The starting design was a 75-residue helical minibinder that laid its first two helices against a thioredoxin domain-containing protein from Neisseriaceae.

Target sequence: MKKALFSIFIGLAASLANAGDFVNHINNKAQDIPQTHVQIINFWAAWCKPCRKEMPDMSKWYTQIGKKQKVGMVGIAIDSPENVSQFLKQVPVKYPILRYTGTNSRAMMSQFGNQIGGLPYTVIRAPKCAYEEKIVGELTFDRLNQAVQKAQSSCSK

Starting binder: SRREELERLKRELIDIRERKRAGSKYDEAEEEYVRQLYAVIRRLRAEGEEEELTEEMERLLEEILRLMREAREQQ

The binder's I16, R19, E30 and Y33 gathered around the target's W47, while its R2, E5, L6, L37 and V40 surrounded the target's I116. Binder Q36 hydrogen-bonded to the target stretch from N104 to R106. All structures and outcomes here were computed by a model, and none has been tested at the bench.

The first design, D27->S/E32->N, outperformed the start in silico. Binder D27, in the loop between the helices, had hydrogen-bonded to target N83 but sat near the like charge of target D79. Serine only grazed them, and position 32 gave up a faint contact with target T103. Relief of repulsion was a plausible cause, though the edits were not separated. Both entered the running best.

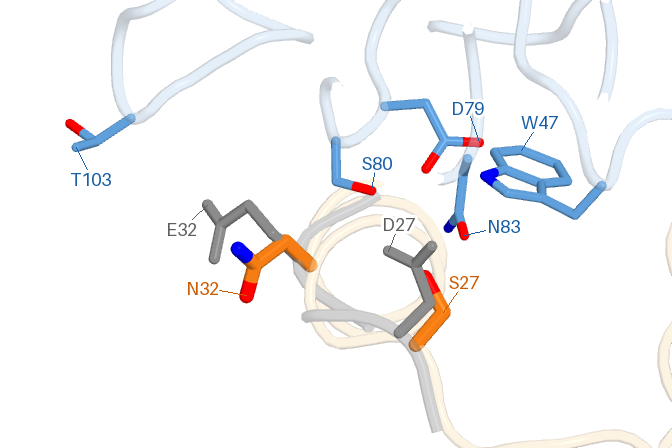
D27->S/E32->N near target D79, N83 and T103, with old side chains gray, new ones orange and target residues blue. In every panel, a dashed line is a polar contact in that particular model; the text counts only contacts that most of the models share.

V40->I was computed to be unfavorable and was dropped. On the second helix, isoleucine lay against target R106 and I116 just as valine had, so the contacts did not explain the loss.

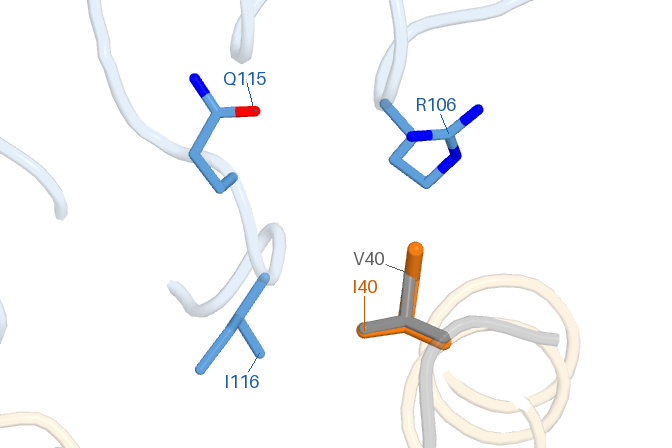
V40->I beside target R106, Q115 and I116.

With R8->Y/Y33->I, the binder was far less likely to bind, by the model. Its R8 had rested on target V136 and G137, and its Y33 on target W47, G118 and L119, with a hydrogen bond to the L119 backbone. The variant could not be placed reliably. Isoleucine lacks tyrosine's ring and hydroxyl, but either edit could have been responsible.

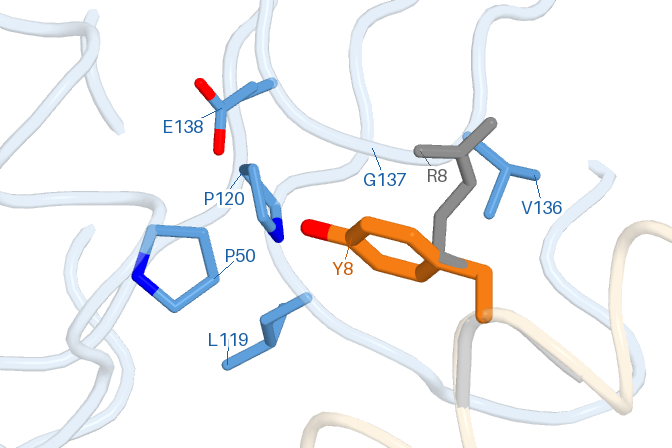
R8->Y with target V136, G137 and E138.

V40->F was superior by the score and was carried forward. The ring kept valine's partners, target R106 and I116, and perhaps its flat face covered them better than a branched side chain could. The interface also shifted elsewhere. Binder E12 gained a hydrogen bond to the target's L119 backbone, while binder Y33 moved its own to target G117 and reached I78. Binder D15 lost its salt bridge to target K49.

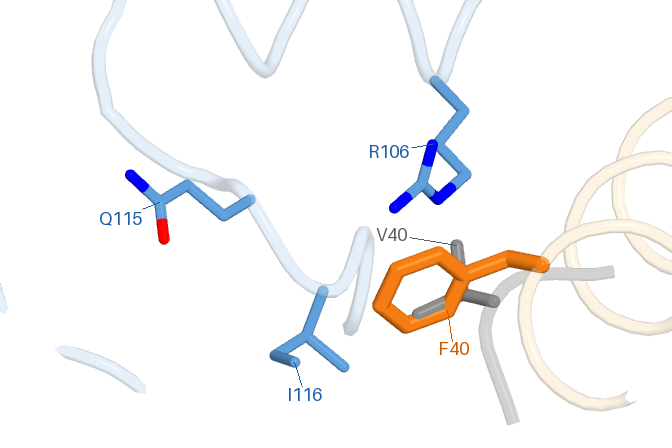
V40->F beside target R106, Q115 and I116.

E12->W/Q36->L underperformed the running best badly in silico, and no trustworthy pose emerged. Both binder residues had hydrogen-bonded to target backbone, E12 at L119 and Q36 at T103, S105 and R106. Hydrophobic replacements probably could not satisfy those polar groups, though each edit's share was unknown.

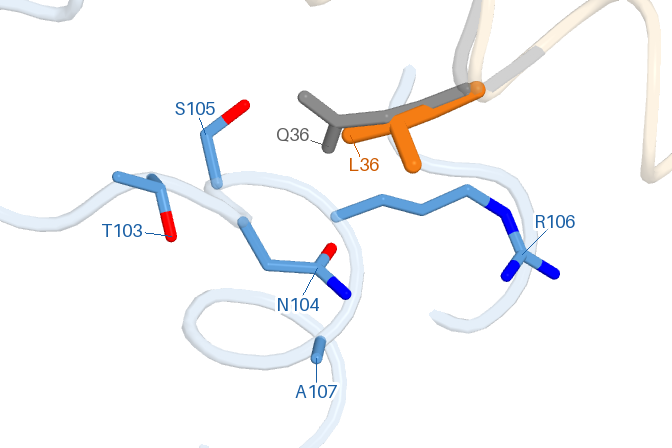
Q36->L against the target stretch from T103 to A107.

E5->A made essentially no difference to the score and was not kept. On the first helix, alanine still touched target I116 but no longer reached V136, and binder R8 slipped off target G137. Those contacts seemed dispensable here.

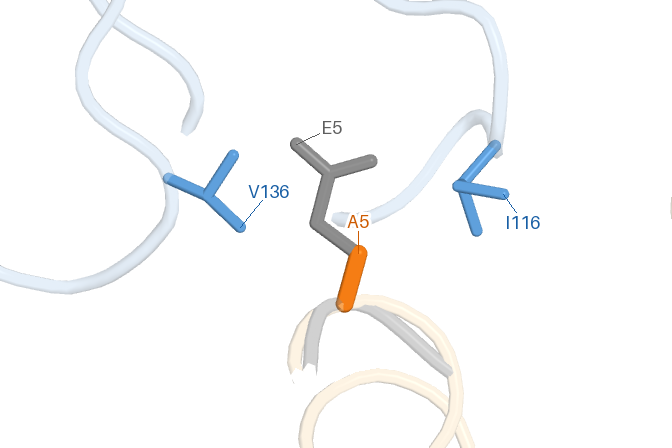
E5->A with target I116 and V136.

R8->K/Y33->E was expected to hurt greatly, and the model could not settle on a complex. Lysine preserved the charge beside target V136, whereas glutamate put an acid where the binder's ring had nestled among target W47, I78, G117 and L119. The cost of burying a charge made the second edit the likelier culprit, without proving it.

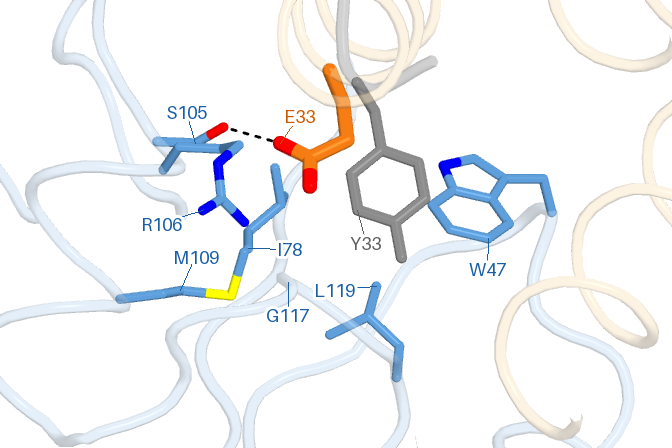
Y33->E among target W47, I78, G117 and L119.

Y33->L/F40->E was far inferior by the score, again leaving the binder's placement uncertain. The pair removed the binder's aromatic rings from both the W47 and I116 patches of the target. Keeping position 33 hydrophobic was not enough, at least with an acid at 40.

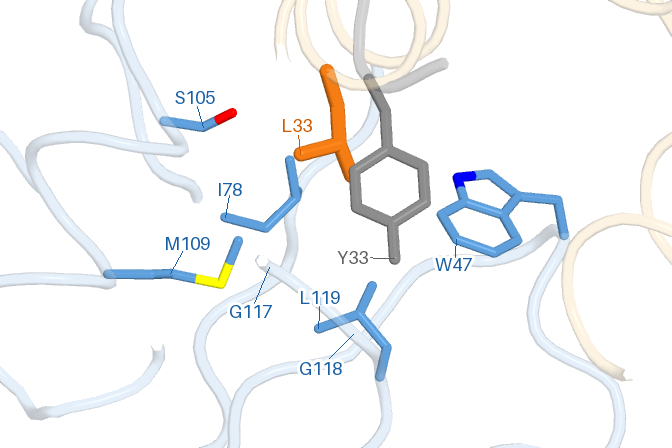
Y33->L among target W47, I78, M109 and L119.

By the model, S27->H was less likely to bind than the running best. Serine had only brushed target D79 and N83, while histidine leaned on N83 and hydrogen-bonded to it. The original aspartate had also bonded to N83, so a small, neutral residue may have mattered more in this loop than that bond.

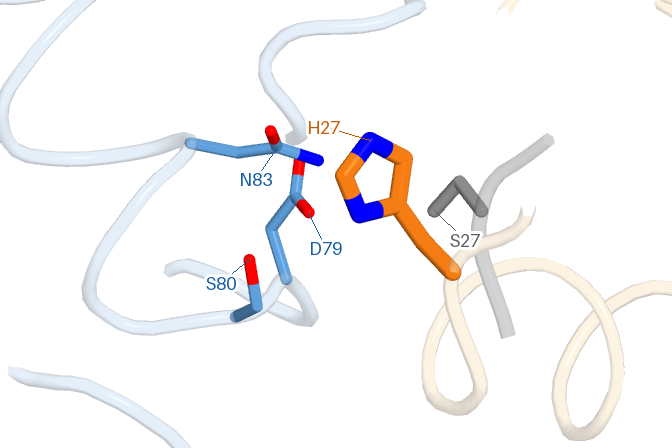
S27->H near target D79, S80 and N83.

R8->I/Q36->Y was computed to be strongly unfavorable and gave no dependable pose. Tyrosine may have been too bulky to reproduce the glutamine's bonds to the target backbone around S105. The binder's arginine over target V136 and G137 went at the same time, so the cause stayed open.

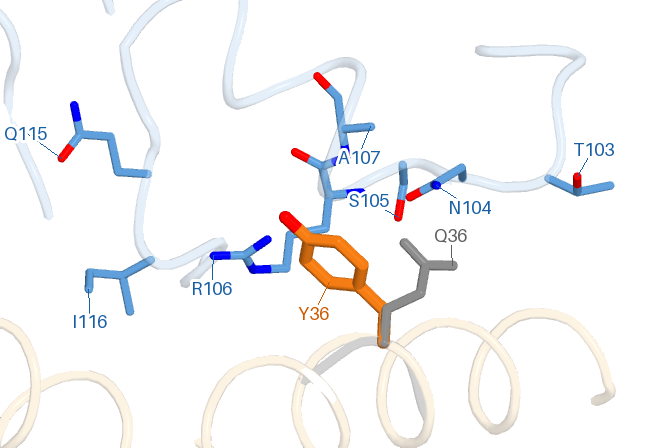
Q36->Y, laid onto the earlier design's pose, with target T103, N104, S105 and R106.

A29->P/L37->E was expected to help, and this design became the running best. Binder L37 had touched target G117; glutamate instead formed a salt bridge with target R106. Proline, near the start of the second helix where its rigid ring is readily tolerated, kept alanine's contact with target D79 and added S80. Binder S27 also gained a hydrogen bond to D79, while binder Y33 came away from target L119. Charge pairing, a better seated helix end, or both could have explained the gain.

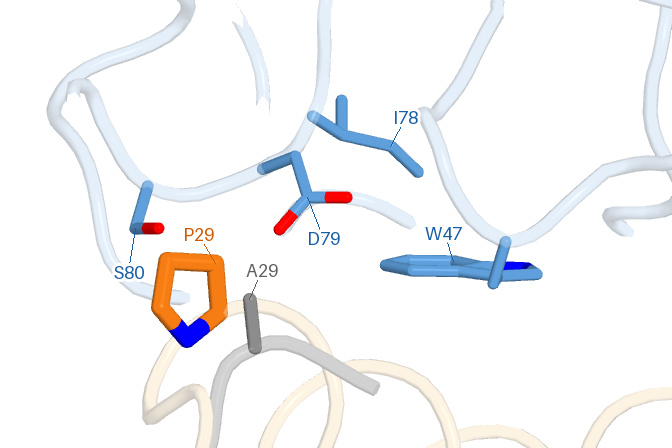
A29->P beside target W47, I78, D79 and S80.

E5->V underperformed in silico and was discarded. Valine held target I116 and lost V136, but alanine had done so without penalty in an earlier background. This time binder L9 also left I116, and binder Y33 switched its hydrogen bond from target G117 to G118. A beta-branched residue may have disturbed the seating of the helix.

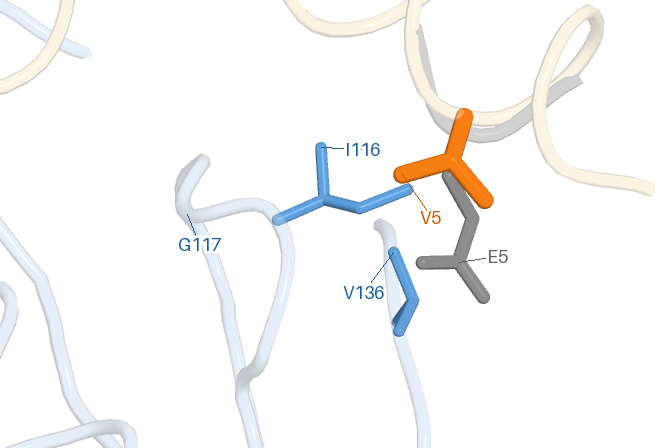
E5->V with target I116, G117 and V136.

D15->Q was inferior to the running best by the score. Glutamine still lay against target K49, though binder E5 lost touch with target V136. Even without a salt bridge in the parent design, a negative charge near that lysine was probably useful.

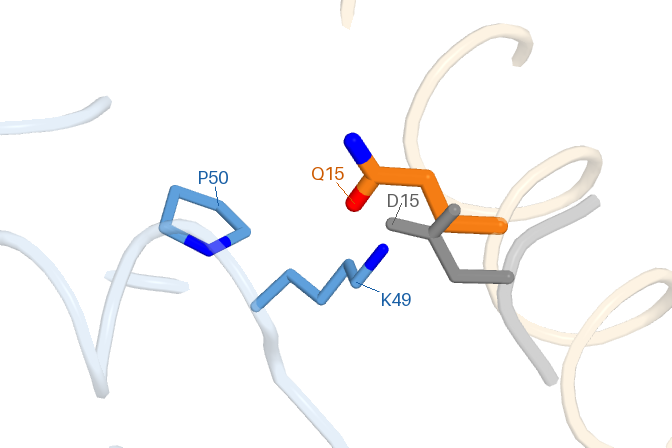
D15->Q next to target K49 and P50.

E12->V/F40->W made binding far less likely, by the model. Valine touched target W47 but could not replace the glutamate's hydrogen bond to the target's L119 backbone. Tryptophan stayed on target R106 and I116, yet binder R2 and L6 lost I116 and binder E5 lost V136. The missing bond or the larger ring might each have loosened the first helix.

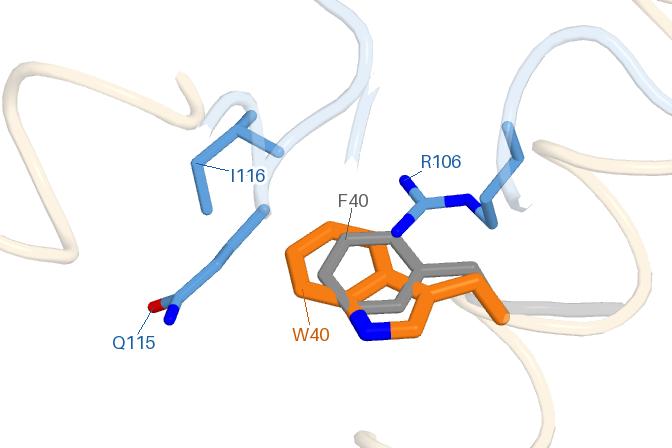
F40->W beside target R106, Q115 and I116.

R11->S/V34->A was computed to be favorable, and both edits were kept. Neither binder position made lasting contact with the target before or after, so the interface offered no explanation.

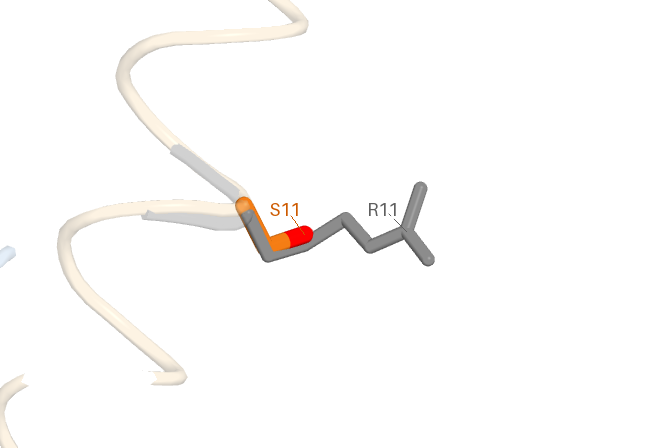
R11->S, with no target residue near enough to be drawn.

R19->Y/P29->H was expected to hurt, and the running best stood. On the first helix, tyrosine kept arginine's contact with target W47, reached A46 and hydrogen-bonded to N83, while histidine rested on target D79 and S80 as proline had. Binder E30, however, came up against the like charge of target D79. Binder E12 picked up target G118 but lost a hydrogen bond to W47, and binder E5 and L6 left target V136 and I116, respectively. The repulsion and lost contacts may have outweighed the new ones, though neither edit could be blamed alone.

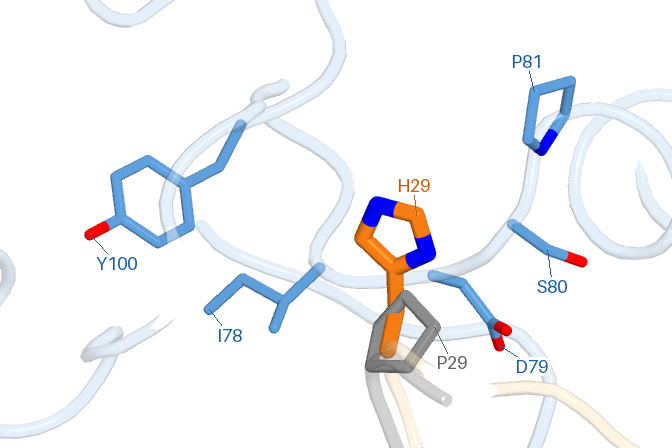
P29->H beside target I78, D79, S80 and P81.

The best overall was the design that added R11->S/V34->A, which far outperformed the start in silico and had a confidently predicted interface. It carried R11->S/D27->S/A29->P/E32->N/V34->A/L37->E/V40->F.

Final binder: SRREELERLKSELIDIRERKRAGSKYSEPEENYARQEYAFIRRLRAEGEEEELTEEMERLLEEILRLMREAREQQ

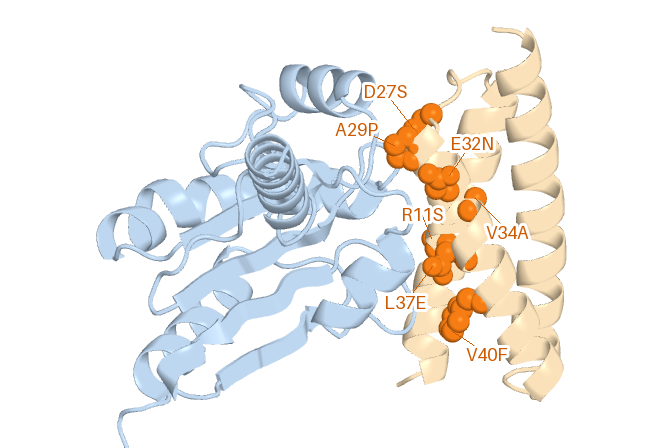
The whole final complex, with the target pale blue, the binder pale orange and side chains that differ from the start as orange spheres.

Taken together, the predictions favored a binder that covered the target's W47 and I116 and hydrogen-bonded to the exposed backbone nearby. On the binder, that meant tyrosine at 33 against W47, supported by I16, R19 and E30, and phenylalanine at 40 against target R106 and I116, with the first helix also covering I116. Binder E12 and Q36 supplied polar side chains for the backbone bonds. The case for F40 rested on a single edit, whereas E12, Y33 and Q36 were only ever changed alongside another position, always with a large predicted loss.

Around that core, the predictions favored complementary charge: an acid at binder 15 by target K49 and, on the evidence of paired edits, an acid at 37 by target R106, with a small neutral residue at 27 and proline at 29 by target D79. They disfavored isoleucine at binder 40, valine at 5 and histidine at 27, and above all any design that gave up the binder's Y33, Q36 or E12.